User: What surface does this nanobody cover on its target, a VapC family toxin from a type II toxin-antitoxin system of Algiphilus?

Target: MKALVVDASIIIKWFIVDDEGDREQAVRLRDAIAQERLTALAPGLALYEVGNTLGRRIPEDAPLAMSALQRMPLRLCSPEPEEIERGLTLVREHGVTFYDAVYHAMALHREGQLITADRRYIDRVAATGSATLLADWSPT

Starting nanobody: QVQLQESGGGLVQAGGSLRLSCVASGRSIAEAVMVWFRQAPGKERKFVAAIYLDVIKYAESVKGRFTISRDNAKNTVHLQMNSLKPEDTAVYYCHSYLLGDKPQYWGKGTQVTVSS

Here is the predicted structure of the unmutated complex.
Amino acid sequence: MKALVVDASIIIKWFIVDDEGDREQAVRLRDAIAQERLTALAPGLALYEVGNTLGRRIPEDAPLAMSALQRMPLRLCSPEPEEIERGLTLVREHGVTFYDAVYHAMALHREGQLITADRRYIDRVAATGSATLLADWSPT
Amino acid sequence: QVQLQESGGGLVQAGGSLRLSCVASGRSIAEAVMVWFRQAPGKERKFVAAIYLDVIKYAESVKGRFTISRDNAKNTVHLQMNSLKPEDTAVYYCHSYLLGDKPQYWGKGTQVTVSS
Repeated sequence: MKALVVDASIIIKWFIVDDEGDREQAVRLRDAIAQERLTALAPGLALYEVGNTLGRRIPEDAPLAMSALQRMPLRLCSPEPEEIERGLTLVREHGVTFYDAVYHAMALHREGQLITADRRYIDRVAATGSATLLADWSPT
Repeated sequence: QVQLQESGGGLVQAGGSLRLSCVASGRSIAEAVMVWFRQAPGKERKFVAAIYLDVIKYAESVKGRFTISRDNAKNTVHLQMNSLKPEDTAVYYCHSYLLGDKPQYWGKGTQVTVSS
């Protein structure tokens, strides 16, 4: 069973409704994770990125949303040394930030798949593989 | 056009129980924060309980006596009220919103009266 790595852009869509066309995919992914039909991972960094965004965008509701996130069966992991090294290679080769690359590196090292809503990231790293835009994701 | 309709209020003796329901139409409650508030005569509305996804919160004054739950298939939220006290006498309002969304919706309320 391949692990899915989700980034902050995915998690934020679970709590803040936007008018982008990928909300249905975000909800399906959230529900699959909550029901434990998928194994989902993220680096611990995800908690800080989501907390920062929710605290700025929905300050009165951010504590409730973070409580819901922390009850999800989403495994927050520390990057392994090999994942840090892979992440830095992605930074060097593609000019992406390490903050973004560490999610992808985790997916690469664990033979899983990064799911992200960040099209700019996908466009920069497309040839590397193991990254899927949320809009193109399906649960099969 | 979201509408909320409460039911289940009434007159009950202290120590008794009531079950309130709030049926929503016009929007699924599965993604919403659903809240019960109550308002005693001459007082401000006060928080009672909330449910959002699998997170449940209670006011300290009702903890252990009231239970909030939801039935997404019937688009309904319930408030089971046990061990009622005269101090629980109020109009109980159902309230609904999506996180970060501007429109907030209120029911018309249902009266709960607890006699000593």

Advisor: It covers a mostly helical surface, where target F15, L64, A65 and A68 form a hydrophobic patch bordered by R23, R30, D61 and R71. Every structure and outcome here is a computational prediction, not a measurement.

User: The first trial is Y52→R, in the binder's CDR2. What happens?

Advisor: Y52 rests against target F15, L64 and A68. With arginine, computed binding goes down sharply. No reliable pose emerges, probably because burying a charge in this patch is costly.

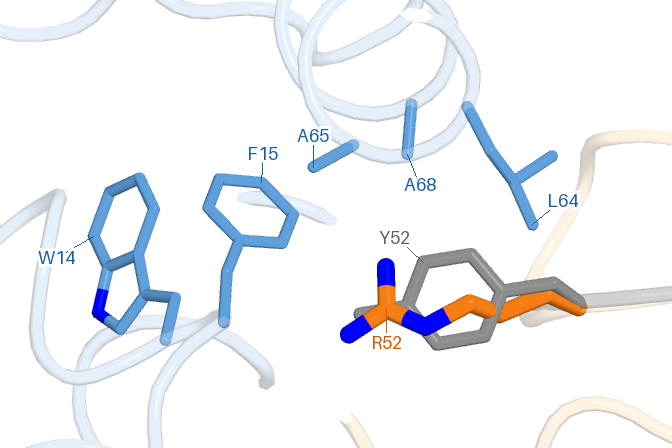
Y52→R laid onto the earlier pose, with the old side chain gray, the new one orange, and target residues including F15, L64 and A68 blue. These views use one predicted model apiece and draw its polar contacts as dashes; some don't hold up in repeat predictions, and the text doesn't count them.

User: And Y52→L?

Advisor: This offers the tyrosine's hydrophobic partners an aliphatic side chain. The modelled interface deteriorates badly, and the nanobody cannot be placed confidently. Hydrophobicity alone seems insufficient; the ring's size and flatness may matter.

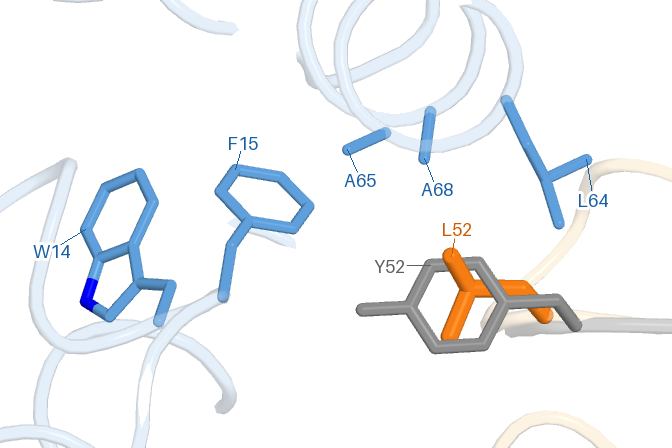
Y52→L beside target F15, L64 and A68.

User: What about L99→P in CDR3?

Advisor: L99 touches target F15, D61 and A65. The modelled interaction gets weaker with proline. The pose is uncertain, but proline plausibly reaches less far and constrains the loop.

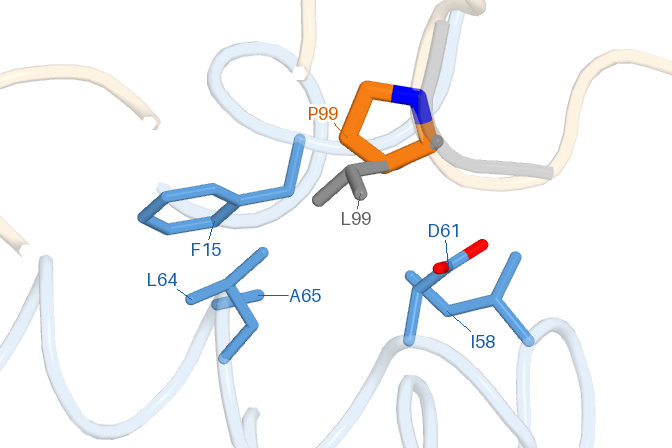
L99→P near target F15, D61 and A65.

User: How do L98→W and G100→Y fare together?

Advisor: In CDR3, L98 only grazes target V17, while G100 brushes target I58 and D61. Computed binding goes down, with no dependable pose. Two large rings may crowd the loop, though neither can be blamed individually.

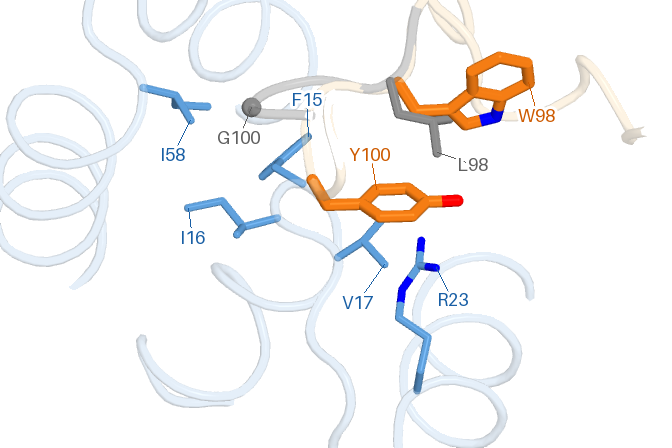
L98→W and G100→Y laid onto the earlier pose, near target I16, V17 and I58.

User: What does L99→N do?

Advisor: It puts a polar amide where leucine meets target F15, D61 and A65. The modelled interaction gets much weaker, so the starting sequence remains the best design so far. No convincing pose appears; asparagine probably sheds water here without gaining compensating hydrogen bonds.

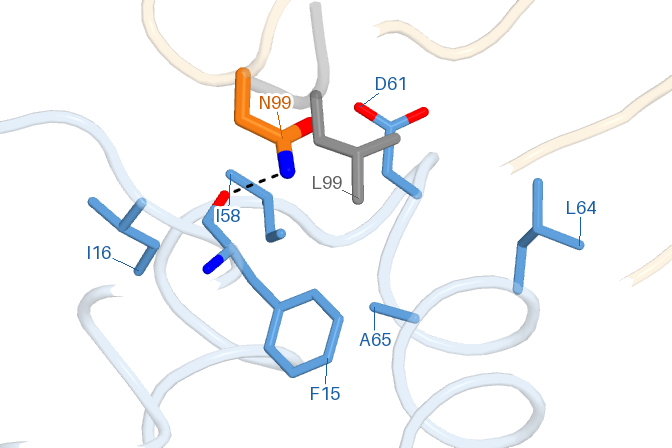
L99→N beside target F15, D61 and A65.

User: What about D54→W in CDR2?

Advisor: D54 lies against target R71, making a salt bridge and a backbone hydrogen bond. Computed binding goes up greatly, and this becomes the best design so far. W54 contacts target R30, A34, A68, R71 and M72, and hydrogen bonds to the A68 backbone. Binder L53 also gains contact with target F15, and binder V55 with target R71. The broad indole apparently fills space that aspartate leaves empty, outweighing the lost salt bridge.

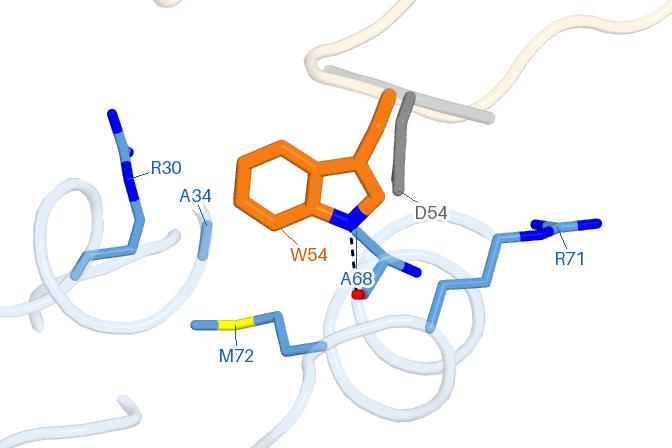
D54→W among target R30, A34, A68, R71 and M72.

User: With W54 carried forward, what do Y97→P and D101→E do?

Advisor: In CDR3, Y97 hydrogen bonds to target D61, while D101 has no persistent target partner. The modelled interface deteriorates. Neither new residue holds a contact with the target. The lost hydrogen bond or proline's rigidity could be responsible, but the substitutions are not tested separately.

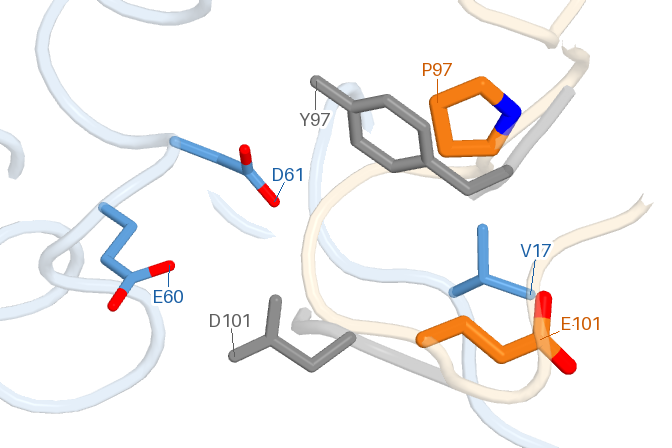
Y97→P and D101→E with target V17, E60 and D61.

User: And W54→D with L99→I?

Advisor: W54 spans the site between target R30 and R71, and L99 now touches target I58, D61 and A65. Computed binding goes down steeply. D54 recovers its salt bridge to target R71, I99 meets target F15, I58 and D61, and binder E31 sits near the like-charged target D31. Given the earlier single substitution at 54, losing tryptophan is the likely main cost; isoleucine's share is unknown.

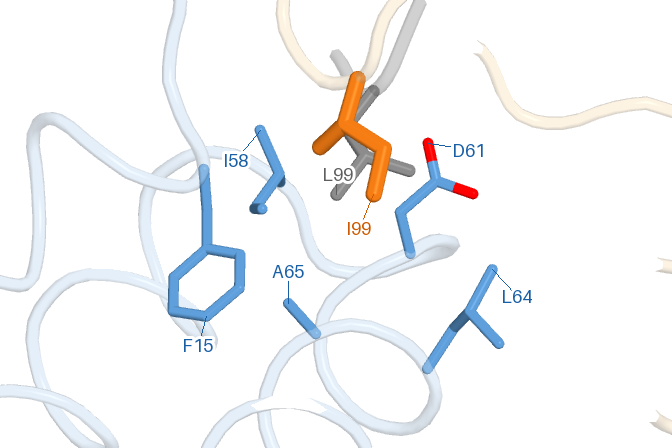
The L99→I substitution near target F15, I58 and D61.

User: What happens with Y97→H and L99→M?

Advisor: Y97 bonds to target D61, and L99 lies against target I58, D61 and A65. The modelled interface improves, and both substitutions join W54 in the best design so far. H97 keeps the hydrogen bond and also presses against D61, while M99 adds target F15 and L64 to leucine's partners. Binder K57 gains target L64, though binder L53 loses target F15. Flexible methionine may follow the patch more closely, but the credit belongs to the pair.

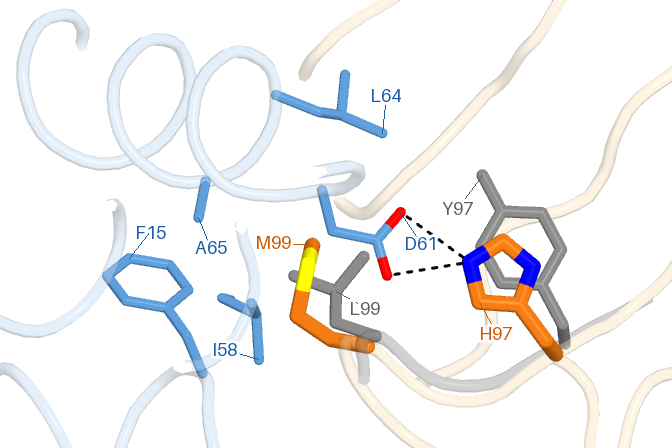
Y97→H and L99→M beside target F15, I58, D61, L64 and A65.

User: How does L53→K fare?

Advisor: L53, in CDR2, leans on target R30. With lysine, the modelled interaction gets far weaker. K53 brings a positive charge close to that arginine, binder E31 loses its salt bridge to target R23, and binder V55 loses target R71. Repulsion probably unsettles this edge of the interface.

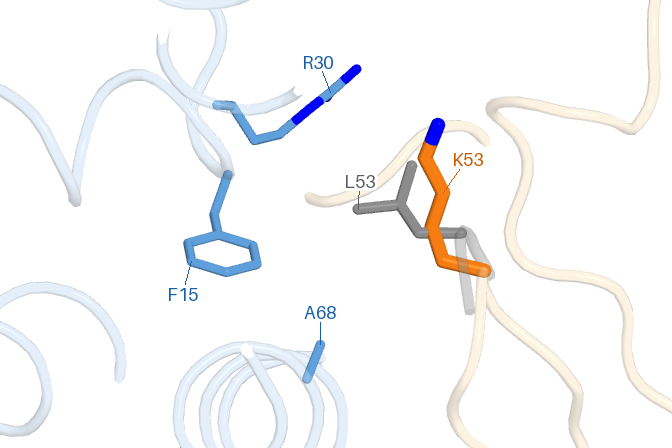
L53→K near target F15, R30 and A68.

User: What about Y52→F?

Advisor: This removes the hydroxyl from the ring lying against target F15, L64 and A68. Computed binding goes up, so F52 enters the best design so far. It keeps the same partners, while binder L53 regains target F15. Binder L98 now contacts target V17, and binder M99 forms a backbone-to-backbone hydrogen bond with it, although binder G100 loses its backbone bond to target D61. A fully nonpolar ring may suit the patch better and let the loops settle differently.

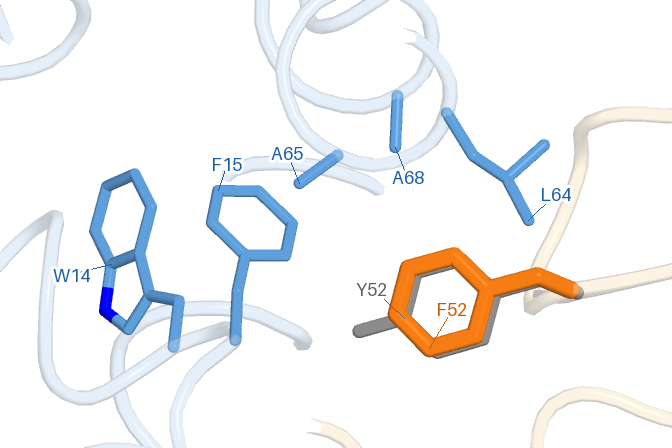
Y52→F beside target F15, L64 and A68.

User: On that design, what do H97→F and M99→F do?

Advisor: H97 hydrogen bonds to target D61, while M99 covers the hydrophobic patch and bonds to the backbone of target V17. The modelled interface deteriorates severely. The phenylalanines keep the packing partners, but both hydrogen bonds disappear. Binder W54 also loses target R71, and binder K102 loses target V17. F97 has no side-chain donor and rigid F99 may displace the loop, though their effects cannot be separated.

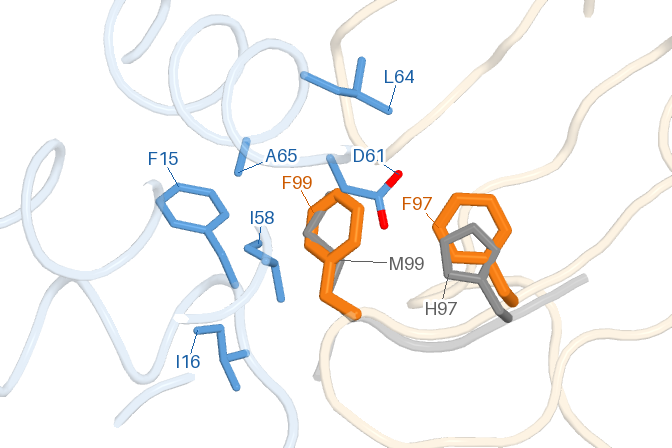
H97→F and M99→F near target F15, I58, D61 and L64.

User: And E31→K in CDR1?

Advisor: E31 forms salt bridges with target R23 and R30. Reversing its charge sends computed binding down sharply. K31 sits near target R23, and the binder's M99 and K102 lose their links to target V17, while its L53 leaves target F15. Exchanging attraction for repulsion is the likely cause.

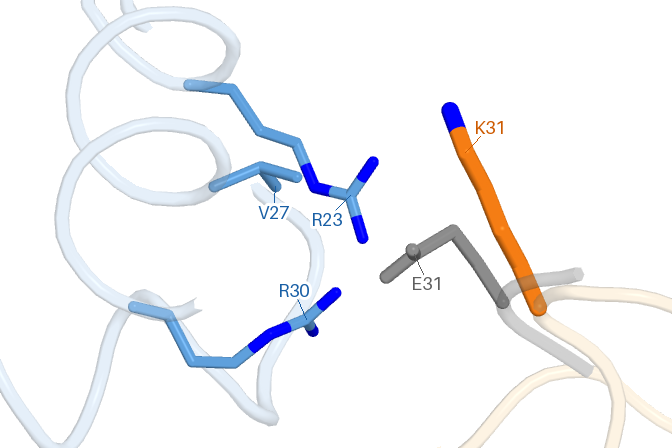
E31→K with target R23, V27 and R30.

User: What does L98→M do?

Advisor: L98 rests on target V17. The modelled interaction gets weaker. M98 only skims target D61, and binder M99 and K102 also let go of V17, although binder G100 regains its bond to D61. Branched leucine may help hold CDR3 against the target loop.

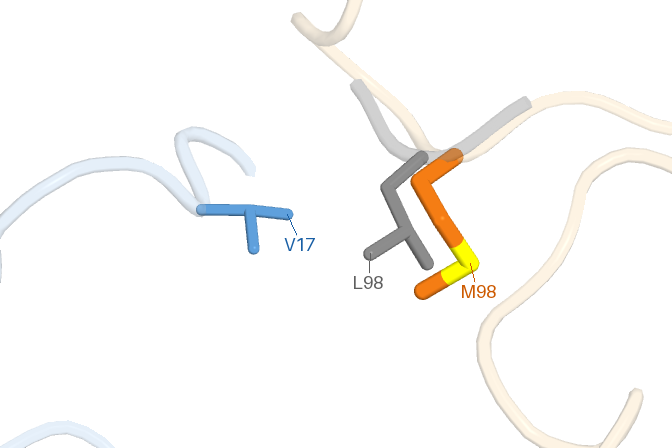
L98→M beside target V17.

User: How about W54→L?

Advisor: W54 touches target R30, A34, A68, R71 and M72. Computed binding goes down by a wide margin. L54 makes only glancing contact with target R71. Leucine seems too small to span this site, and its side chain cannot donate a hydrogen bond.

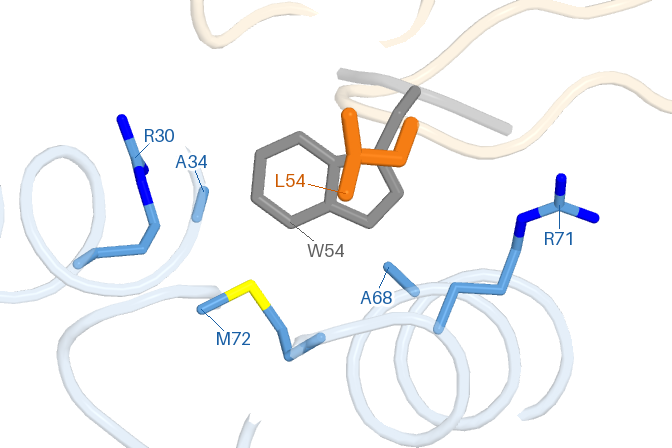
W54→L among target R30, A34, A68, R71 and M72.

User: What happens with F52→A and G100→L?

Advisor: F52 sits against target F15, L64 and A68, while G100 lightly brushes target I16 and I58. The modelled interface deteriorates greatly, leaving no trustworthy pose. Losing the ring would fit the other results at 52, but added bulk at 100 may contribute.

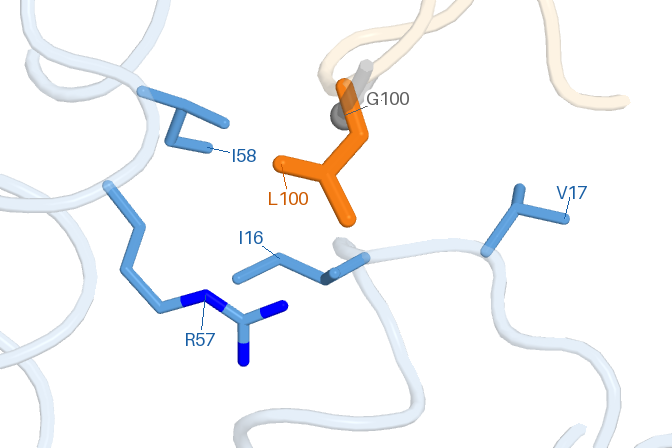
The G100→L substitution near target I16, V17, R57 and I58.

User: Which design is best overall?

Advisor: The one carrying Y52→F, D54→W, Y97→H and L99→M. Its interface is confidently predicted, and its computed binding is far above that of the start.

Final nanobody: QVQLQESGGGLVQAGGSLRLSCVASGRSIAEAVMVWFRQAPGKERKFVAAIFLWVIKYAESVKGRFTISRDNAKNTVHLQMNSLKPEDTAVYYCHSHLMGDKPQYWGKGTQVTVSS

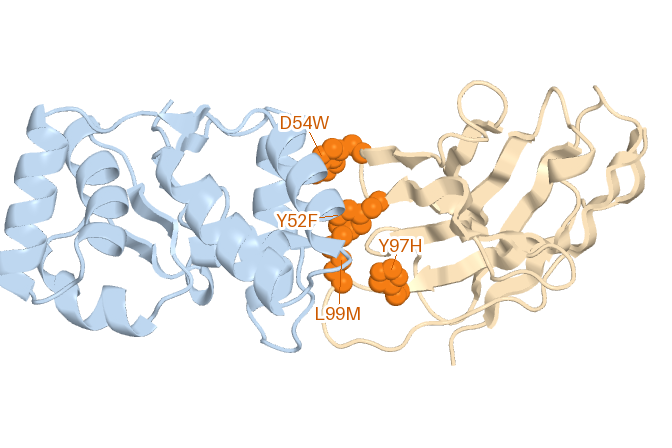
The whole final complex, with the target pale blue, the binder pale orange and side chains that differ from the start as orange spheres.

User: What does this target want from a binder?

Advisor: The predictions favor two aromatic anchors in CDR2: phenylalanine at 52 against target F15, L64 and A68, and tryptophan at 54 between target R30 and R71, bonded to the A68 backbone. Binder V33 and V55 also contact target L64, though no alternatives are tested. Near target R23 and R30, an acidic residue at binder position 31 and a nonpolar one at 53 are preferred.

In CDR3, they favor a hydrogen-bonding histidine at 97 for target D61, paired with a flexible, hydrophobic methionine at 99, plus leucine at 98 against target V17. They argue against positive charge at 31, 52 or 53, losing the ring at 52 or 54, methionine at 98, and proline or asparagine at 99. Proline or phenylalanine at 97 and bulk at 100 also look unfavorable, though only paired substitutions support that.